Substitutions in a minibinder against an HTH hxlR-type domain-containing protein

An arginine stands out on the target, an HTH hxlR-type domain-containing protein, where a helix gives way to a glycine-containing loop. The site also includes several acidic side chains and exposed leucines. The binder is a helical miniprotein of 80 residues.

Target sequence: MDRGNAFDPDCPTRVVLDRIGDKWTVLVIGALEDGPLRFTEVRTRIGGVAPKVLTQTLRAMERDGLLTRTVHAQVPPRVDYELTALGTSLTAPIAMLTDWAESHLTQILASREGYDAALDAR

Starting binder sequence: SEEKFLKRLDKIFKYLKGDPPLAFYILRRRAKKLMKAGKKELIKKLLKLFEKYFGKDNPEIQKAFEELKKKVKKYFKERQ

Here is the predicted structure of the unmutated complex.
């Protein structure tokens, strides 16, 4: 058991939690769920991510073993991104969190409105 | 019920007007579930609801949205 330091940014549990809490990681997993795609196809399926943000997200996911980047030897080279088994295994936890958020959004927004109204009344 | 589901999604899309990629992710996920459940008419209502908030002023989303609409249409055509 690694009791080292839960506030250590290199703690493996924290790295995983940061990943599933990252919006762009979630959207990339969704885009790749049906098989490998090129960079531009991922961008199109997400519908509005800046290339720099997508590049950074894909690199982080590759580093964490969530997807592979394959360069096919042809002219011009074809580059594909594909979820690994580890990346695919995140689909279920993400779906559970997404379902939770969708089911409770109204309650969360009502709480925020009440909080904001109380601040304005001070 | 279908009415409650659509009311919930209406609030979600309204809240997410500033985040089209996240709104579209939610649409795509729900559409996929409804396709597998055979809920053709509910998907049509869901697509129309999304278009209410994102259809005209979001060219990056429009391409993704048209791709999804074609996938839905093809899915039910192949199953009659």
């Amino acid at each position: 058991m690694d009791r080292g330091n839960a506030f250590d940014p290199d703690c493996p549990t924290r790295v995983v939690l940061d990943r599933i809490g990252d919006k762009w990681t979630v959207l990339v997993i969704g885009a790749l769920e049906d098989g490998p795609l090129r960079f531009t196809e991922v961008r199109t399926r997400i519908g509005g991510v800046a290339p720099k943000v997508l590049t950074q997200t894909l690199r982080a996911m590759e580093r964490d073993g969530l997807l592979t980047r394959t360069v096919h030897a042809q002219v011009p080279p074809r580059v594909d991104y594909e979820l690994t088994a580890l990346g695919t295994s995140l689909t279920a936890p993400i779906a559970m969190l997404t379902d939770w958020a969708e089911s409770h959004l109204t309650q969360i927004l009502a709480s925020r409105e009440g909080y904001d109204a109380a601040l304005d009344a001070r | 019920s279908e009415e409650k589901f659509l009311k919930r999604l209406d609030k979600i899309f309204k809240y997410l007007k500033g985040d089209p990629p996240l709104a579209f992710y939610i649409l795509r996920r729900r559409a996929k579930k409804l396709m597998k459940a055979g809920k053709k008419e509910l998907i049509k209502k869901l697509l129309k609801l999304f278009e209410k908030y994102f259809g005209k002023d979001n060219p990056e989303i429009q391409k993704a949205f048209e791709e999804l609409k074609k996938k839905v249409k093809k899915y039910f055509k192949e199953r009659q």

All structures and changes in binding described here are computed, not measured. Each variant is built on the best design so far, the incumbent, and compared with it.

1. Changing binder proline 21 to isoleucine, arginine 28 to tryptophan and isoleucine 61 to asparagine lowers predicted affinity. In helix 2, Trp28 still lies against target Arg45 but gives up the salt bridges to Glu33 and Asp34 and the hydrogen bond to the Gly30 backbone. Ile21 gains contact with target Gly47, while Asn61 in helix 4 nearly loses it. The lost polar interactions may outweigh the new packing.

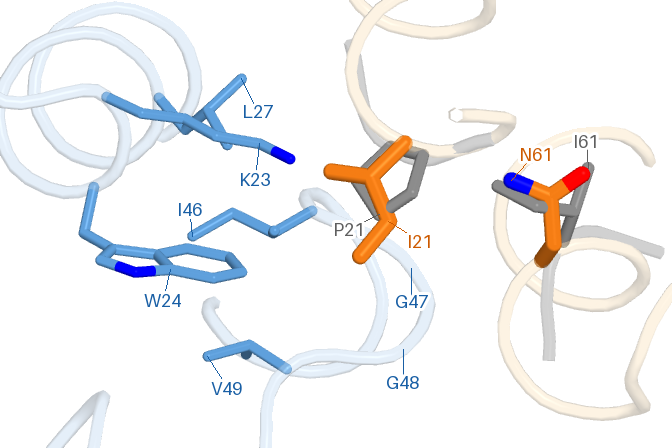
Proline 21 to isoleucine and isoleucine 61 to asparagine near target Trp24 and Gly47, with old side chains gray, new ones orange and target residues blue. The close-ups each come from a single predicted structure, whose polar contacts are dashed; only those that persist from model to model count as bonds in the text.

2. The predicted effect of arginine 28 to glutamate with isoleucine 61 to arginine is strongly detrimental. Glu28 pairs with target Arg45, replacing a like-charge approach, but loses the links to Gly30, Glu33 and Asp34. Arg61 finds no stable partner. A carboxylate may be poorly suited to a position so near the target's acids.

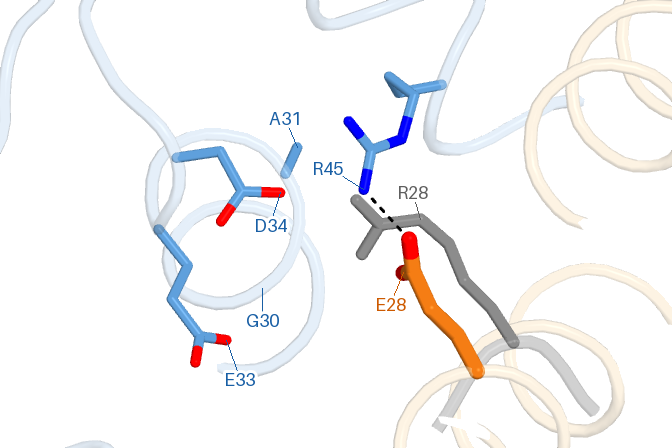
Arginine 28 to glutamate among target Glu33, Asp34 and Arg45.

3. Under arginine 30 to histidine, modelled affinity moves upward, and the variant becomes the incumbent. This helix 2 position trades salt bridges with target Asp99 and Glu102 for a hydrogen bond and packing against Glu102. Binder Arg29 and Lys33 already serve these acids, so a compact polar ring may fit better than another long cation.

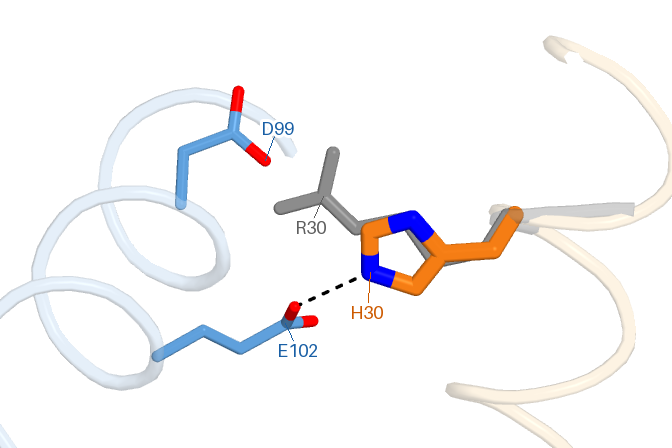
Arginine 30 to histidine beside target Asp99 and Glu102.

4. If tyrosine 15 to phenylalanine and leucine 27 to alanine are introduced, the computed verdict is improvement, and both carry forward. In helix 1, Phe15 keeps the contacts with target Leu105 and Leu109 and rests against Arg112, to which the tyrosine was hydrogen-bonded. Binder position 27 has no lasting target contact before or after. A nonpolar ring plausibly suits the leucines, although either substitution could be responsible.

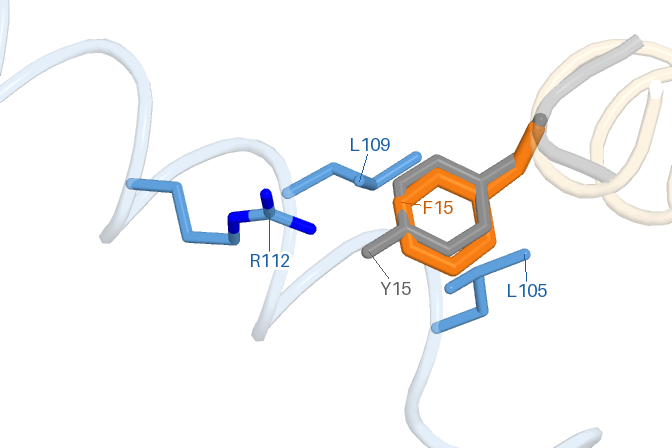
Tyrosine 15 to phenylalanine near target Leu105, Leu109 and Arg112.

5. With proline 21 to glutamine, the binder's predicted hold is essentially unchanged, and the incumbent stays. Gln21 keeps target Trp24, exchanges Gly48 for Ile46 and Gly47, and hydrogen-bonds to the Gly47 backbone. Binder Leu22 meanwhile leaves target Lys23, so gains and losses may cancel.

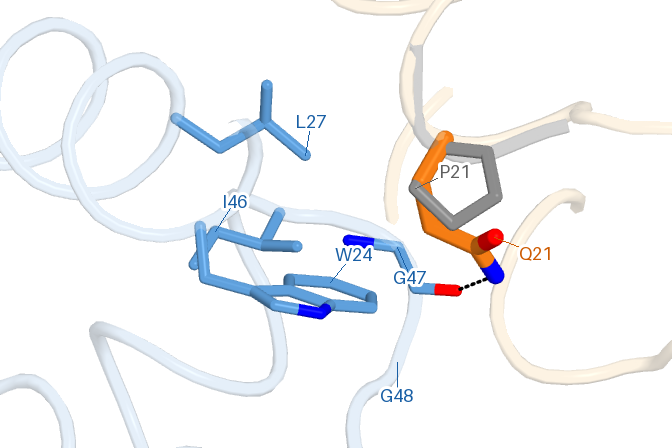
Proline 21 to glutamine beside target Trp24, Ile46 and Gly47.

6. Once isoleucine 12 to valine, leucine 22 to methionine and phenylalanine 24 to isoleucine are combined, binding is expected to increase, making this the incumbent. Val12 retains target Glu102 and Leu105, Met22 contacts target Leu27 where leucine met Lys23, and position 24 remains marginal. Elsewhere, binder Arg8 gains target Ser103 and Tyr25 gains Gly30, while Arg28 loses its bonds to Gly30 and Asp34. Flexible methionine may find a better nonpolar partner, but its contribution is not isolated.

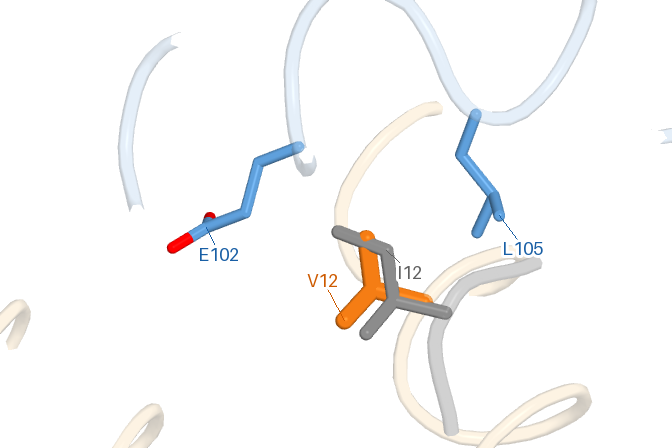
Isoleucine 12 to valine beside target Glu102 and Leu105.

7. Changing glutamate 67 to asparagine lowers predicted affinity. In helix 4, Glu67 forms a salt bridge with target Arg45, whereas the shorter, neutral asparagine only grazes Thr44. The missing charge pair is the likely cost.

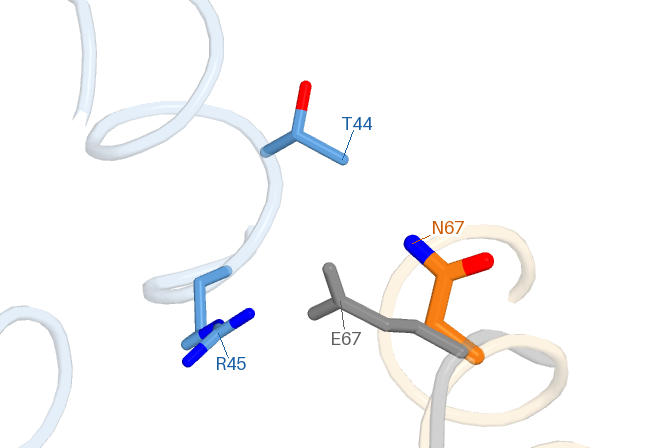
Glutamate 67 to asparagine near target Thr44 and Arg45.

8. The computed effect of tyrosine 25 to isoleucine is severely detrimental. The helix 2 tyrosine spans target Val26, Leu27 and Gly30, but isoleucine misses Val26. Binder Arg8 and Ile26 also lose their contacts with target Ser103 and Glu102, respectively. The long, flat ring appears to cover a surface that a short branched chain cannot.

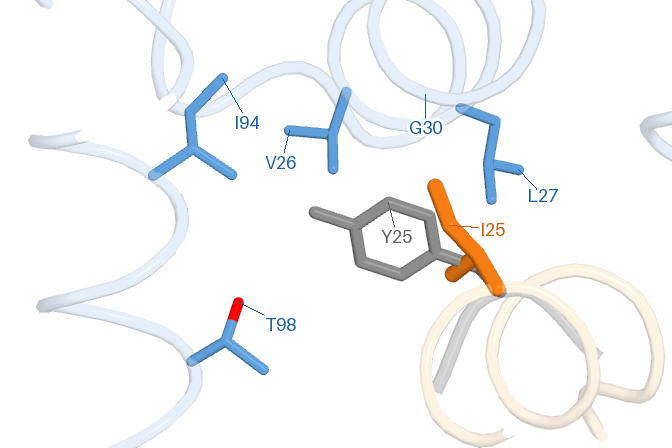
Tyrosine 25 to isoleucine beside target Val26, Leu27 and Gly30.

9. Under arginine 8 to lysine, arginine 28 to lysine and isoleucine 61 to leucine, modelled affinity falls sharply. In the incumbent, Arg28 lies against target Arg45 and hydrogen-bonds to its backbone. Lys28 keeps the bond but loses the packing, leaving like charges close together. Lys8 largely withdraws from target Ser103, and position 61 remains peripheral. Arginine's flat, delocalized group may tolerate a neighboring cation better than lysine's concentrated charge does.

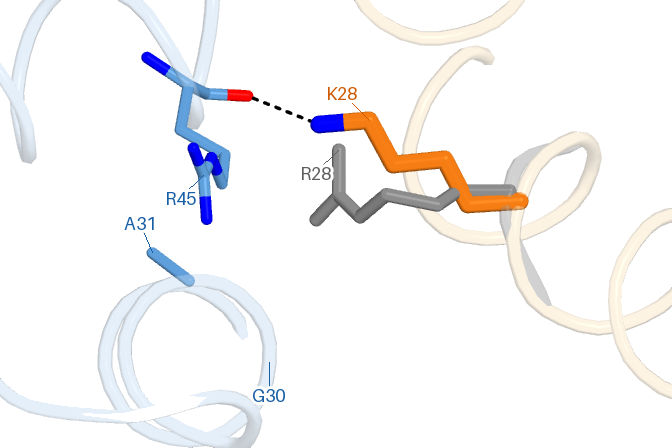
Arginine 28 to lysine near target Gly30, Ala31 and Arg45.

10. If lysine 11 to arginine, arginine 28 to lysine and glutamate 67 to glutamine are introduced, the prediction is a large impairment. Arg11 adds a hydrogen bond to target Thr106. However, Lys28 offers target Arg45 only a like charge, and Gln67 loses the salt bridge to it, probably leaving the repulsion uncompensated.

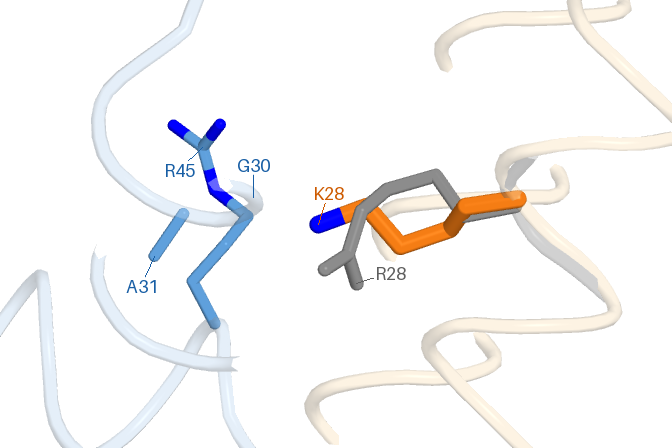
Arginine 28 to lysine, shown with target Arg45, Gly30 and Ala31.

11. With lysine 11 to valine, valine 12 to isoleucine and glutamate 67 to asparagine, the predicted hold loosens. Val11 settles against target Leu105, which lysine only brushed, and Ile12 keeps the existing contacts. The added packing apparently cannot repay the loss of the bridge from position 67 to target Arg45.

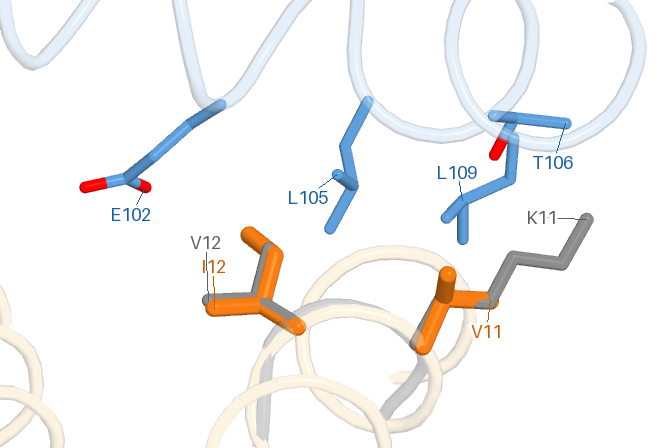
Valine 12 to isoleucine and lysine 11 to valine near target Glu102, Leu105 and Thr106.

12. Once valine 12 to phenylalanine, proline 21 to tryptophan and lysine 32 to asparagine are combined, binding is expected to decrease greatly. Phe12 adds target Ala101, while Trp21 gains Gly47 but leaves Trp24 and Gly48. In helix 2, Asn32 forfeits the salt bridges to target Glu33 and Asp34. Both bulk beside the glycine loop and lost charge pairing could contribute.

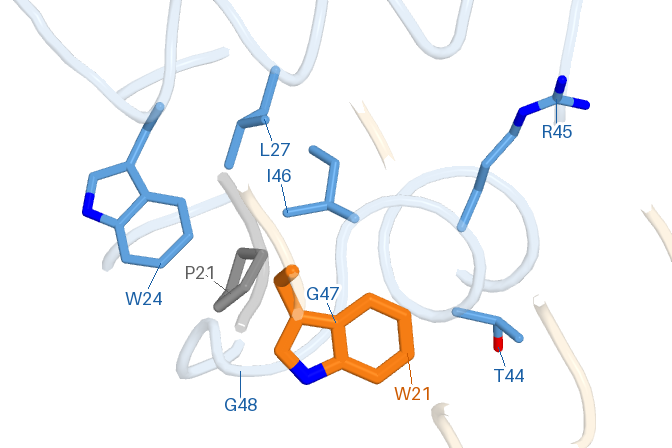
Proline 21 to tryptophan near target Trp24, Ile46, Gly47 and Gly48.

13. Changing valine 12 to phenylalanine, methionine 22 to leucine and lysine 32 to isoleucine lowers predicted affinity. Phe12 again reaches target Ala101, but Leu22 scarcely meets target Leu27, and Ile32 abandons Glu33 and Asp34. This is consistent with a need for positive charge at 32, although both variants that remove it also carry Phe12.

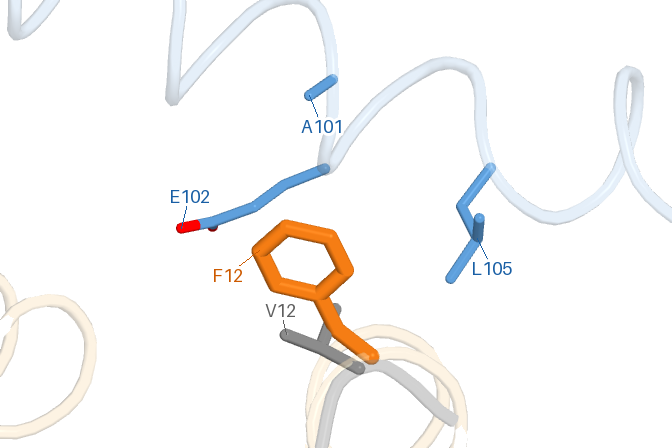
Valine 12 to phenylalanine beside target Ala101, Glu102 and Leu105.

14. The modelled effect of phenylalanine 15 to leucine with histidine 30 to lysine is detrimental. Leu15 keeps target Leu105 and Leu109, though binder Val12 slips off Leu105. Lys30 replaces histidine's hydrogen bond and packing with salt bridges to target Asp99 and Glu102. These resemble the original arginine's contacts, again suggesting a preference for the ring, but the smaller residue at 15 may share the cost.

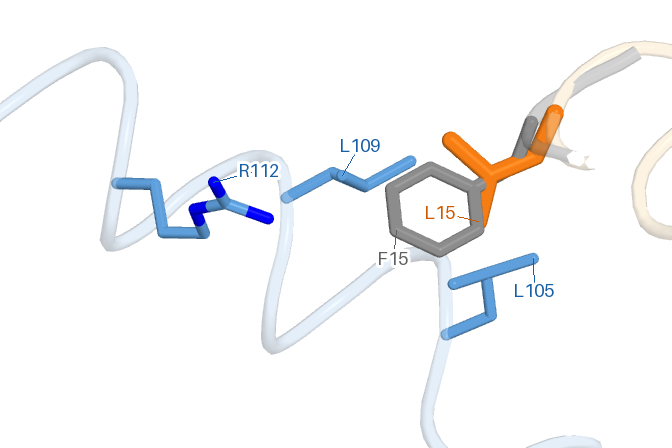
Phenylalanine 15 to leucine near target Leu105, Leu109 and Arg112.

15. Under lysine 11 to arginine, glutamate 60 to aspartate and alanine 64 to leucine, computed affinity moves downward. Position 11 stays at the fringe. In helix 4, Asp60 loses glutamate's salt bridge to target Arg43 and its contact with Gly48. Leu64 presses against target Arg45, which alanine hardly reached, and the bridge from binder Glu67 to Arg45 disappears. Aspartate may be too short, and leucine may crowd the charge pair.

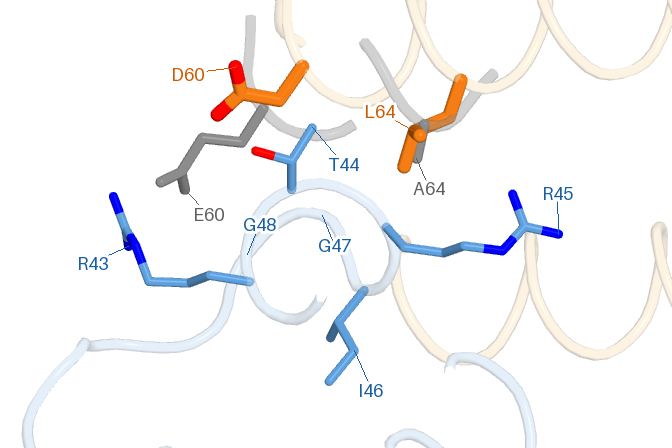
Alanine 64 to leucine and glutamate 60 to aspartate near target Arg43, Arg45 and Gly48.

16. If tyrosine 25 to glutamate and arginine 29 to tyrosine are introduced, the predicted verdict is severe impairment. Glu25 retains only target Leu27, bringing charge to a nonpolar patch. Tyr29 keeps target Thr98 and adds Ala95, but a hydrogen bond to Asp99 replaces the salt bridges to Asp99 and Glu102. Both exchanges plausibly hurt.

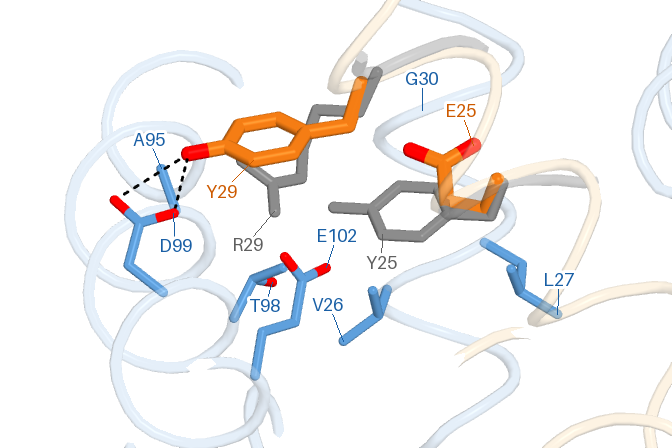
Arginine 29 to tyrosine and tyrosine 25 to glutamate near target Val26, Leu27, Thr98 and Asp99.

The best design is variant 6, predicted to bind far better than the start. It carries Val12, Phe15, Met22, Ile24, Ala27 and His30.

Final binder sequence: SEEKFLKRLDKVFKFLKGDPPMAIYIARRHAKKLMKAGKKELIKKLLKLFEKYFGKDNPEIQKAFEELKKKVKKYFKERQ

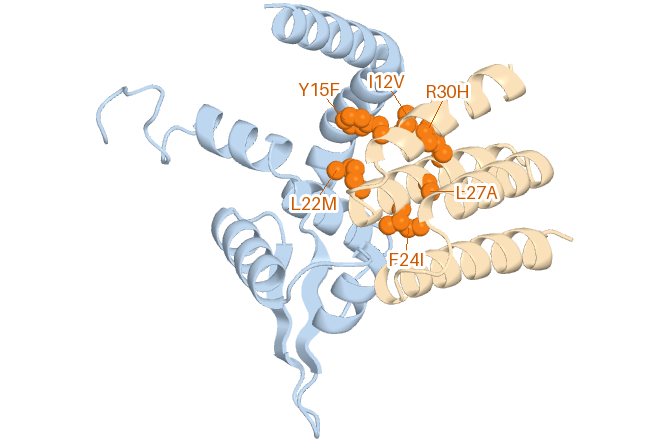
The final complex, with the target pale blue, the binder pale orange and side chains that differ from the start as orange spheres.

The predictions favor a binder whose helix 2 lays Tyr25 across target Val26, Leu27 and Gly30, with Met22 alongside and proline or glutamine at 21 near target Trp24. Around this patch, they favor Arg28 against target Arg45, His30 against Glu102, and cations at 29 and 32 facing the target's acids. Helix 1 covers target Leu105 and Leu109 with nonpolar Val12 and Phe15, while helix 4 supplies glutamates at 60 and 67 for target Arg43 and Arg45.

Single substitutions support Tyr25, His30 and Glu67 most directly, and the other preferences rest mainly on combined changes. The predictions disfavor removing the ring at 25, replacing Arg28 even with lysine, shortening or neutralizing those glutamates, and adding nonpolar bulk at 12, 21 or 64.